The target was a Rieske domain-containing protein from Thermodesulfobacteriales.

Target sequence: MKKNSRRDFLAVGAKLFLGGLAATGFYMAFHTFPRPPKKIFIKKEEIKNKDFYVAEDFFLVKKHKSWLALSRRCPHLGCRVNFDPRQGIFICPCHQSRFTKTGRYIAGPAKKDLDVLTIMPKEGGFIVELPG

Starting nanobody (both chains numbered sequentially, with no antibody scheme): QVQLQESGGGLVQAGGSLRLSCAASGRTFSIYAMGWFRQAPGKEREFVAAIKLSDGSTYDADSVKGRFAISRDNAKNTVYLQMNSLKPEDTAVYYCAAVSSRNRNFLNLDELYWGQGTQVTVSS

Co-folded model of the target and the binder:
């Protein structure tokens, strides 16, 4: 076996290994770094005279003089939480975690409250911020 | 529980610049976001800018976008408002505000922590 052939084999292996590390590092960085939040504008007319508002990815609940924005993402496995008007609670359809109207954990495998989302002022209404 | 102290206000000519500071003290670990509101005589207090302390995301009112910039120094529990290209319409008392991690709602002024305010006067 020629020494040059062994050296060439090791050099190719080293290049493939380093390429694999770079690709793995990029994948991990891309999937572990936080993504920019989504900003959803809510016109004040859309919520006028309402105490409760259902959006695609969040609920708005009026609490005294303030709004509370609650993620519809269940803390257990990320299923979309729904409102049950009969019981006046939020229920995850996947594993039946239950939350109060203000998003506090009641029962089920979630074992923590619904995430509270950021609300910021904007002319004509406000912004609800969703994680990216 | 949380106390906010503004500084940096004053008199400046139109087109000039001014930098406001707001230092937080007390139970600062509970602060989620800090920002600025302003109130001109006879008008309601209006939102100017805010910054999230965790990731530095910023929010600006349309009336100041491109002219004002909010920034933070988490080590000093301080936020700054850099005000450029000032106009007489920017004349107001500027108030620092903070919101807790449990609330996260800058819309309801009654639930914010407030500083005492600092006067900014822009002369023509």
């Amino acid at each position: 076996m020629k020494k040059n052939s062994r050296r060439d084999f090791l050099a190719v292996g080293a290049k493939l290994f380093l390429g694999g590390l770079a690709a793995t590092g990029f994948y991990m960085a891309f999937h572990t770094f936080p993504r920019p939040p989504k900003k959803i504008f809510i016109k004040k007319e859309e919520i006028k005279n309402k105490d409760f508002y259902v959006a695609e990815d969040f609920f708005l609940v009026k609490k005294h003089k303030s709004w509370l924005a609650l993620s519809r993402r269940c803390p257990h496995l990320g299923c979309r939480v729904n409102f049950d008007p009969r019981q006046g609670i939020f229920i995850c359809p996947c594993h039946q975690s239950r939350f109060t109207k203000t998003g506090r954990y009641i029962a089920g495998p979630a074992k923590k409250d619904l995430d509270v989302l950021t609300i910021m002022p904007k002319e004509g209404g406000f912004i609800v911020e969703l994680p990216g | 529980q949380v106390q906010l102290q503004e500084s940096g206000g004053g008199l400046v000519q139109a087109g000039g610049s001014l930098r406001l500071s707001c230092a937080a003290s007390g139970r600062t670990f509970s602060i989620y976001a800090m920002g600025w509101f302003r109130q001109a005589p006879g008008k309601e207090r209006e939102f100017v800018a805010a910054i999230k302390l965790s990731d530095g995301s910023t929010y600006d009112a349309d009336s100041v976008k491109g002219r004002f910039a909010i920034s933070r120094d988490n080590a000093k529990n301080t936020v700054y408002l850099q005000m450029n290209s000032l106009k007489p319409e920017d004349t107001a008392v500027y108030y620092c505000a903070a919101v807790s991690s449990r609330n996260r709602n800058f819309l309801n002024l009654d639930e914010l922590y407030w500083g005492q305010g600092t006067q900014v006067t822009v002369s023509s």

All structures and outcomes here were predicted computationally, and none was tested experimentally.

## Round 1: K52I

K52I, in CDR2, left predicted binding about the same. The lysine had packed against the target's E129 and formed a salt bridge with it, whereas isoleucine only grazed E129 and T118. The ion pair apparently added little, perhaps because such pairs must compete with water. The starting design remained the template.

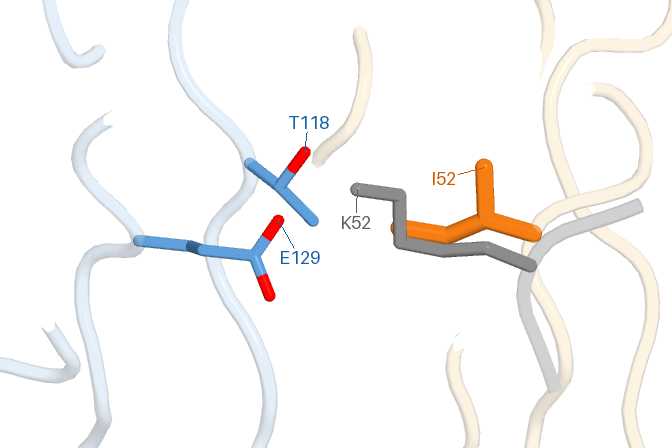
K52I is shown near target T118 and E129, with the old side chain gray, the new one orange and target residues blue. Only one of the repeated predictions is pictured each time, with dashes for its possible hydrogen bonds; the text follows the consensus of the predictions, so the two can differ.

## Round 2: N108D

N108D, in CDR3, was predicted to improve binding and became the template. Asparagine had hydrogen-bonded to the backbone of target K65 and packed on S66, and aspartate kept only the packing. The contacts did not explain the gain, though a short acidic side chain may suit a spot beside a lysine.

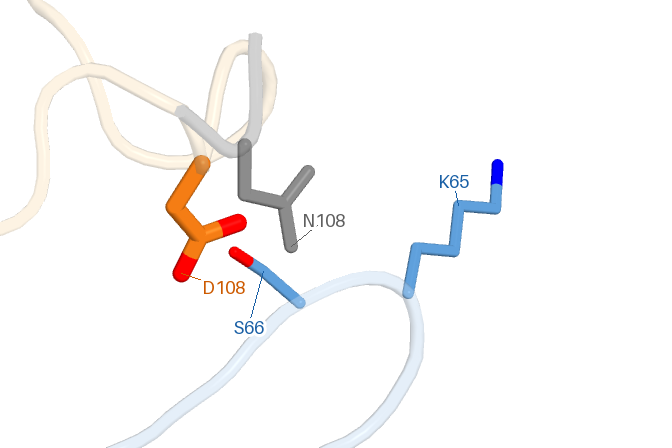
N108D is shown with target K65 and S66.

## Round 3: D108E

D108E was inferior to the template by the score. Both acids packed on target S66, so neither charge nor contact partner separated them. Glutamate's extra methylene may have placed the carboxylate less well or cost more flexibility on binding. Aspartate stayed.

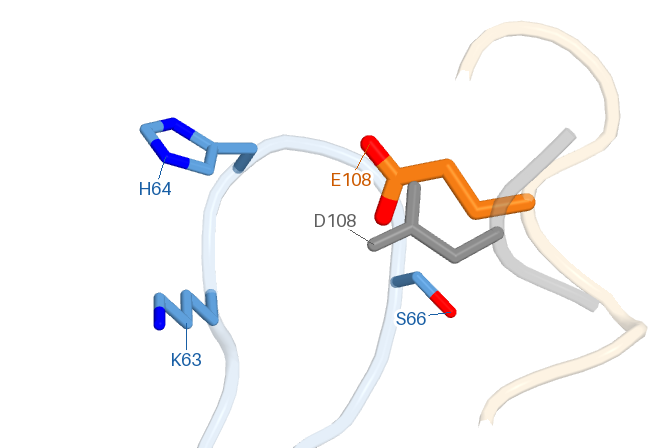
D108E appears beside target K63, H64 and S66.

## Round 4: N105L

With N105L, predicted binding was far weaker. In the template, this CDR3 asparagine hydrogen-bonded to target S66 and the W67 backbone while packing on I119. The leucine variant had no reliable docked structure and was dropped. Leucine is similar in size but has no polar side-chain atoms, which suggested that the amide's hydrogen bonds helped anchor the loop.

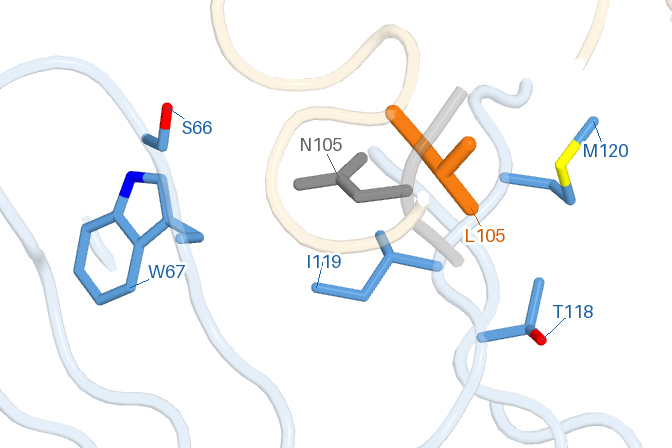
N105L is drawn among target S66, W67 and I119.

## Round 5: N105Y/L107W

N105Y/L107W was predicted to impair binding severely and was discarded. The pair replaced the amide that bonded to target S66 and W67, along with a CDR3 leucine resting on target I119, P121 and F126. No trustworthy complex emerged. Given round 4, losing N105 could have been enough, so the tryptophan could not be judged separately.

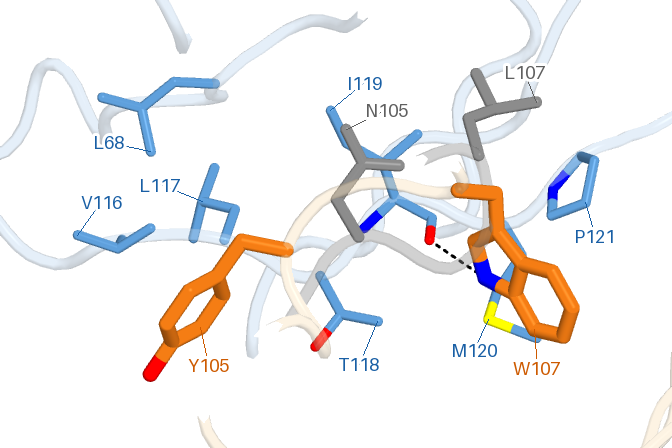
N105Y/L107W is shown with target residues including L68, I119 and P121.

## Round 6: Y59Q/N105D

Y59Q/N105D was far inferior by the score and was not kept. Y59, in CDR2, had packed on target K39 and M120 and hydrogen-bonded to E129, but the variant could not be placed with confidence. Glutamine lacks the ring's broad surface, and aspartate keeps asparagine's shape but loses its hydrogen-bond donor. Either change could have been responsible.

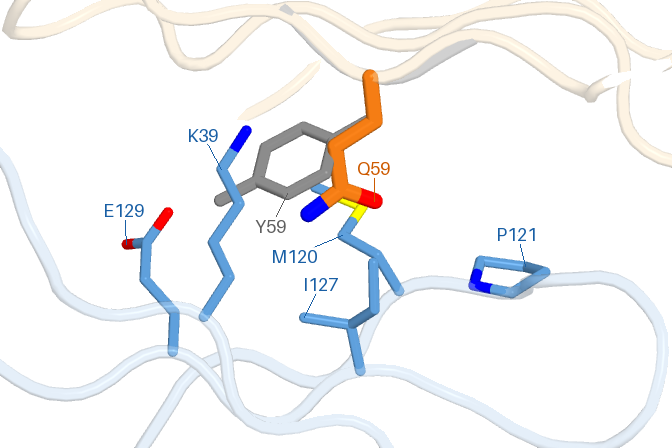
Y59Q is overlaid on the earlier pose, near target K39, M120 and E129.

## Round 7: N105M/F106W

Predicted binding was much weaker for N105M/F106W, and the template stood. F106, in CDR3, had made a backbone-to-backbone hydrogen bond with target I119 and packed on M120 and P121. The variant's binding mode was uncertain. Tryptophan may have been too bulky, but methionine also removed the amide at 105, so the cause was ambiguous.

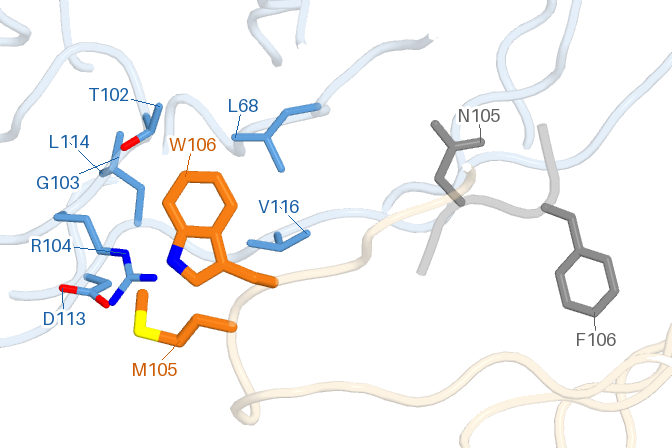
N105M/F106W is laid onto the earlier pose, with target residues including L68, L114 and V116.

## Round 8: T58I/F106S

T58I/F106S was predicted to impair binding greatly and was set aside. The backbone of T58, in CDR2, had hydrogen-bonded to target K39, and no dependable pose was found after the change. Isoleucine could in principle keep a backbone bond, whereas serine could hardly cover target M120 and P121. That made F106S the likelier cause, though it was not isolated.

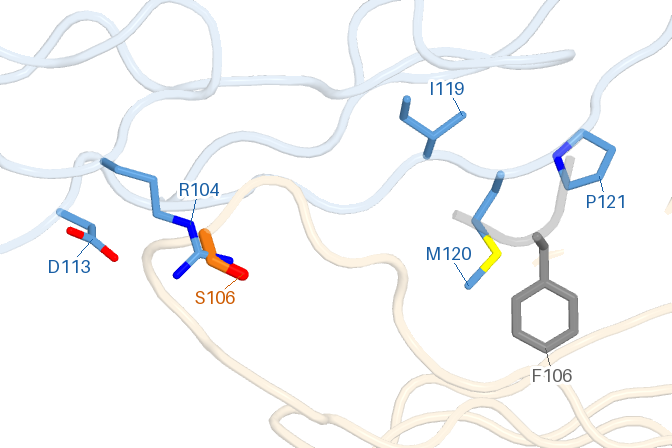
F106S is superposed on the earlier pose, beside target I119, M120 and P121.

## Round 9: L107P/D108E

By the score, L107P/D108E was far inferior and was rejected. The original residues had packed on target I119, P121, F126 and S66, while the variant docked without confidence. D108E alone had done less harm, so proline probably added to the damage. It restricts the backbone and lacks leucine's reach into a hydrophobic patch.

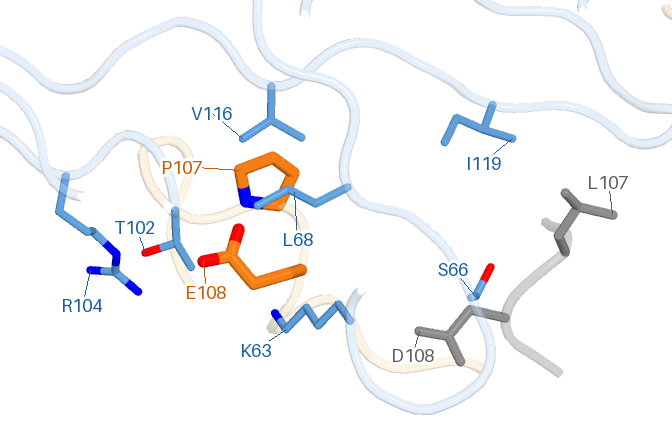
L107P/D108E is placed on the earlier pose, with target residues including S66, L68 and I119.

## Round 10: Y32H

Y32H, in CDR1, gave stronger predicted binding and was carried forward. Tyrosine had both hydrogen-bonded to and packed on target T118, and histidine kept just the hydrogen bond. The smaller ring may have made that bond with a better fit, but the contacts alone did not account for the improvement.

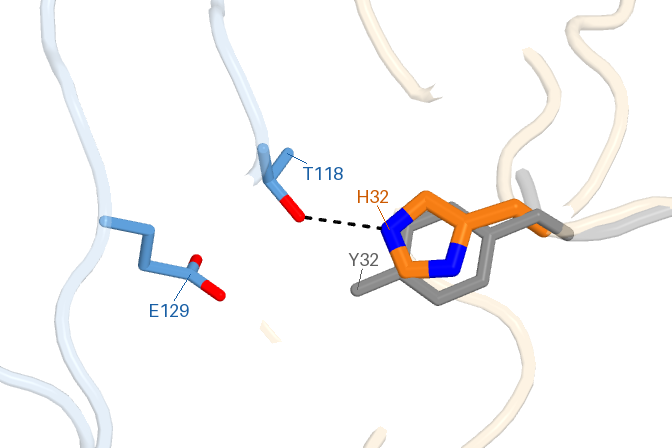
Y32H is shown with target T118 and E129.

## Round 11: K52I/L107Y

K52I/L107Y was superior by the score and became the template. I52 gave up the salt bridge to target E129 and packed on M120. Y107 kept leucine's contacts with target P121 and F126, leaving I119 and reaching G125. Aromatic rings often sit well against proline and the exposed backbone at glycine.

The surroundings shifted too. Binder R104 gained packing on target L117, D108 a hydrogen bond to the W67 backbone, and E111 one to S66, while the bonds from binder T58 to K39 and N105 to S66 disappeared. K52I had been neutral in round 1, which pointed toward the tyrosine, but that was a different background and the two mutations may have cooperated.

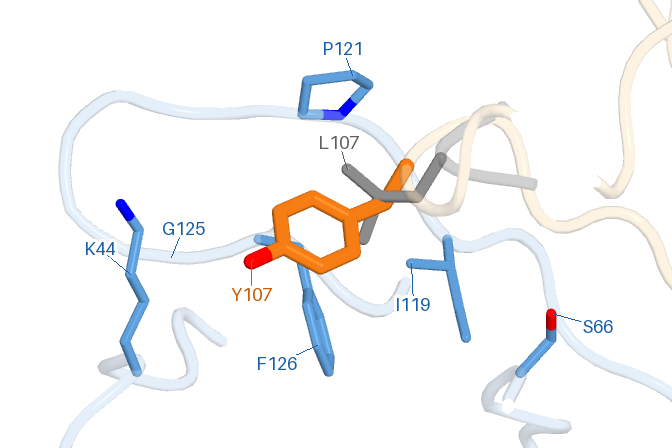
L107Y is shown with target residues including I119, P121, G125 and F126.

## Round 12: D108Y

D108Y made predicted binding far weaker and was not retained. Aspartate had packed on target S66 and hydrogen-bonded to the W67 backbone. Tyrosine instead bonded to the K65 backbone and packed on K65 and S66, while binder E111 lost its packing on S66. Together with the glutamate result, this suggested that the site favored a short side chain, and that new contacts did not make up for extra bulk.

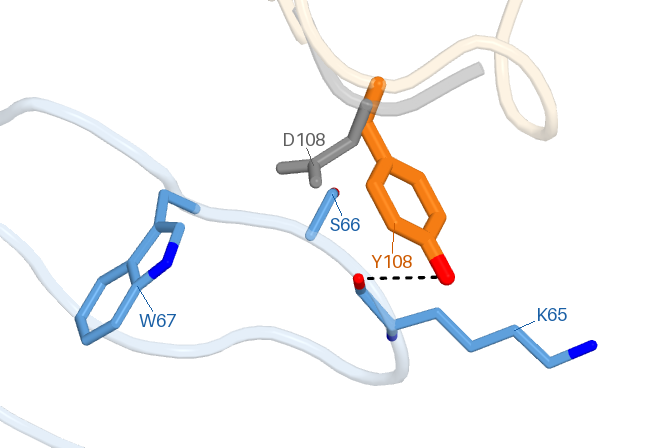
D108Y appears with target K65, S66 and W67.

## Round 13: F106Y

F106Y was predicted to impair binding sharply, so phenylalanine stayed. It had lain against target M120 and P121, with its backbone bonded to I119, and adding one hydroxyl left no credible complex. That nonpolar site may have offered neither room nor a hydrogen-bond partner for the oxygen.

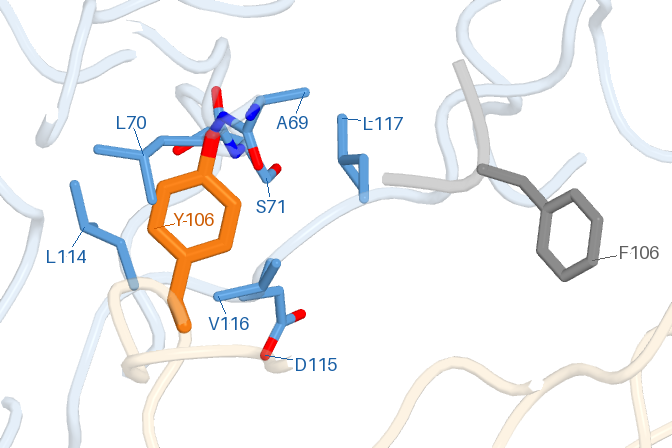
F106Y is overlaid on the earlier pose, with target residues including L114, V116 and L117.

## Round 14: F106T

The F106T variant was also far inferior by the score and was dropped. Its position on the target could not be modelled reliably. Threonine is short, polar and branched near the backbone, so it probably could not replace the ring's hydrophobic contact with target M120 and P121.

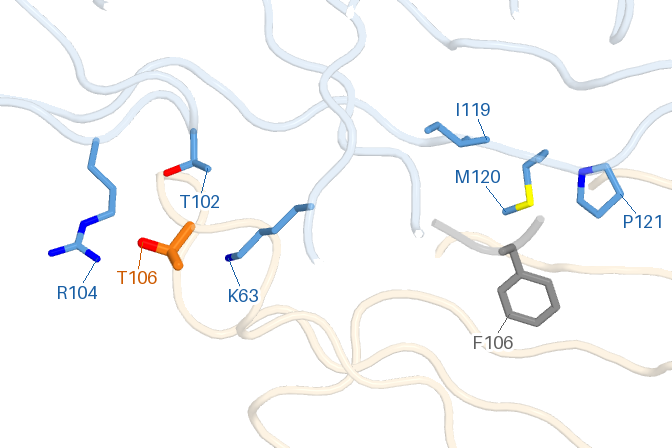
F106T is laid onto the earlier pose, near target I119, M120 and P121.

## Round 15: A33K

For A33K, in CDR1, predicted binding was much weaker, and alanine was kept. It had made only glancing contact with target M120, yet the lysine variant gave no convincing pose. A light contact need not mean spare room: a long, charged side chain may have crowded the packing around that methionine.

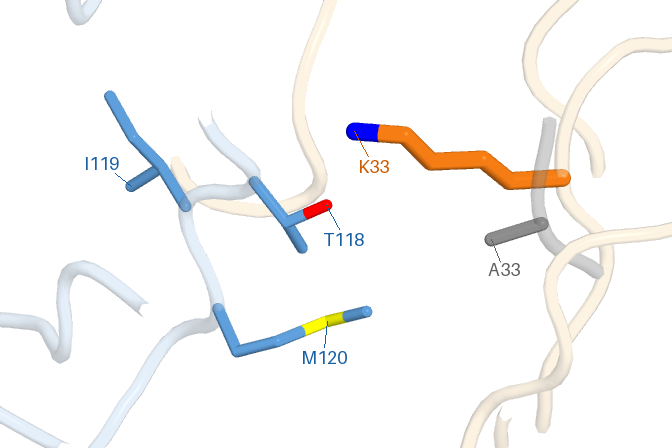
A33K is drawn beside target T118, I119 and M120.

## Round 16: R104L

R104L, in CDR3, was predicted to impair binding and was not adopted. Leucine preserved the backbone hydrogen bond with target I119 but packed on T118 instead of V116 and L117. Among other shifts, binder H32 lost its bond to T118, Y59 traded packing on K39 for E129, and F47 gained contact with M120. Arginine's long chain seemed to reach a surface that leucine could not.

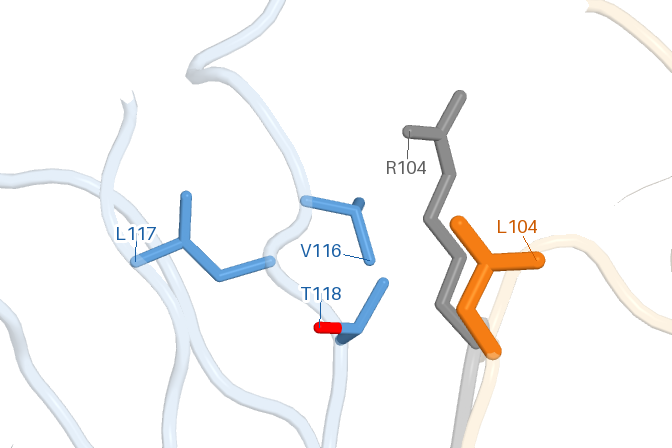
R104L is shown with target V116, L117 and T118.

## Round 17: F106M

F106M was about equal to the template by the score and did not replace it. Methionine retained the backbone bond to target I119 and the packing on M120, losing only P121. Set against tyrosine and threonine, this suggested that the position needed a sizeable nonpolar side chain, though not necessarily a ring.

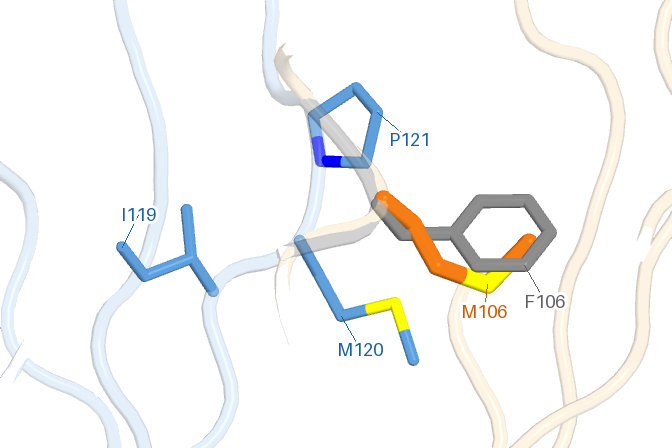
F106M appears against target I119, M120 and P121.

## Round 18: N105P/F106L

N105P/F106L had far weaker predicted binding and was discarded. The template's residues had hydrogen-bonded to the backbones of target W67 and I119 and packed along I119, M120 and P121, but the variant's placement was unreliable. Proline removed the amide and constrained the loop, which could have sufficed, so leucine at 106 remained an open question.

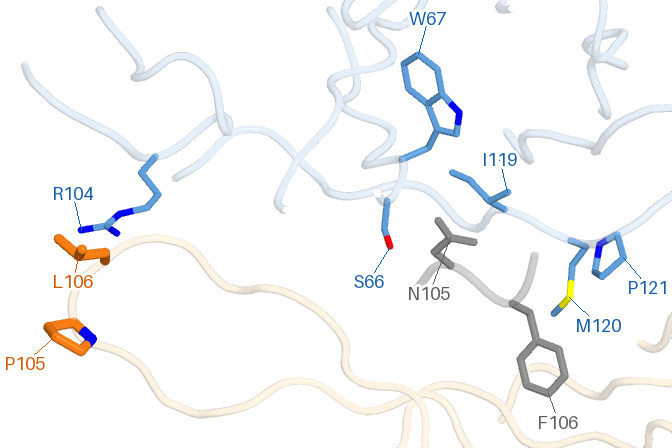
N105P/F106L is superposed on the earlier pose, with target residues including W67, I119, M120 and P121.

## The final design and what the target favors

The best design was the round 11 template, carrying Y32H/K52I/L107Y/N108D. It was far superior to the start by the score, and its interface was predicted with confidence.

Final sequence: QVQLQESGGGLVQAGGSLRLSCAASGRTFSIHAMGWFRQAPGKEREFVAAIILSDGSTYDADSVKGRFAISRDNAKNTVYLQMNSLKPEDTAVYYCAAVSSRNRNFYDLDELYWGQGTQVTVSS

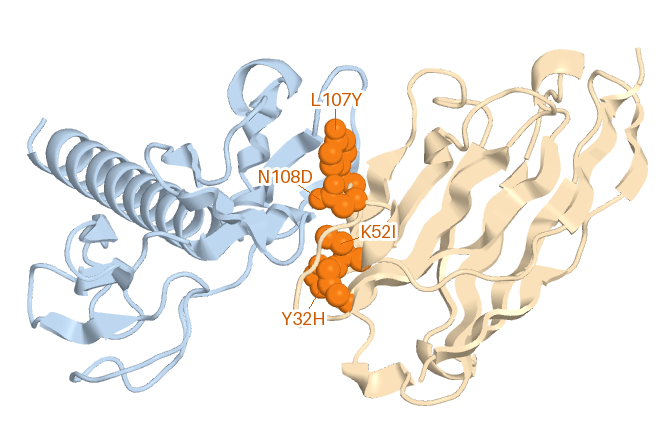
The final complex is shown with the target pale blue, the binder pale orange and the mutated side chains as orange spheres.

The predictions favored a CDR3 lying along target V116 to P121, held by backbone hydrogen bonds from binder positions 104 and 106 to I119. Arginine did better than leucine at 104. Every variant lacking N105, whose amide bonded to the target's W67 backbone, did far worse, although only leucine was tried alone. Position 106 suited phenylalanine or methionine against target M120, and 108 suited a short aspartate beside target S66 and W67.

Around that core, the predictions favored histidine at 32 for target T118, and the combination of I52 on target M120 with Y107 on P121, G125 and F126. Binder F47, A50 and Y59 completed the packing around M120 and P121, and E111 bonded to S66, though none was tested alone. The salt bridge to target E129 appeared dispensable. The predictions argued against replacing N105, hydroxyl-bearing residues at 106, longer side chains at 108, lysine at 33 and, less certainly, proline at 105 or 107.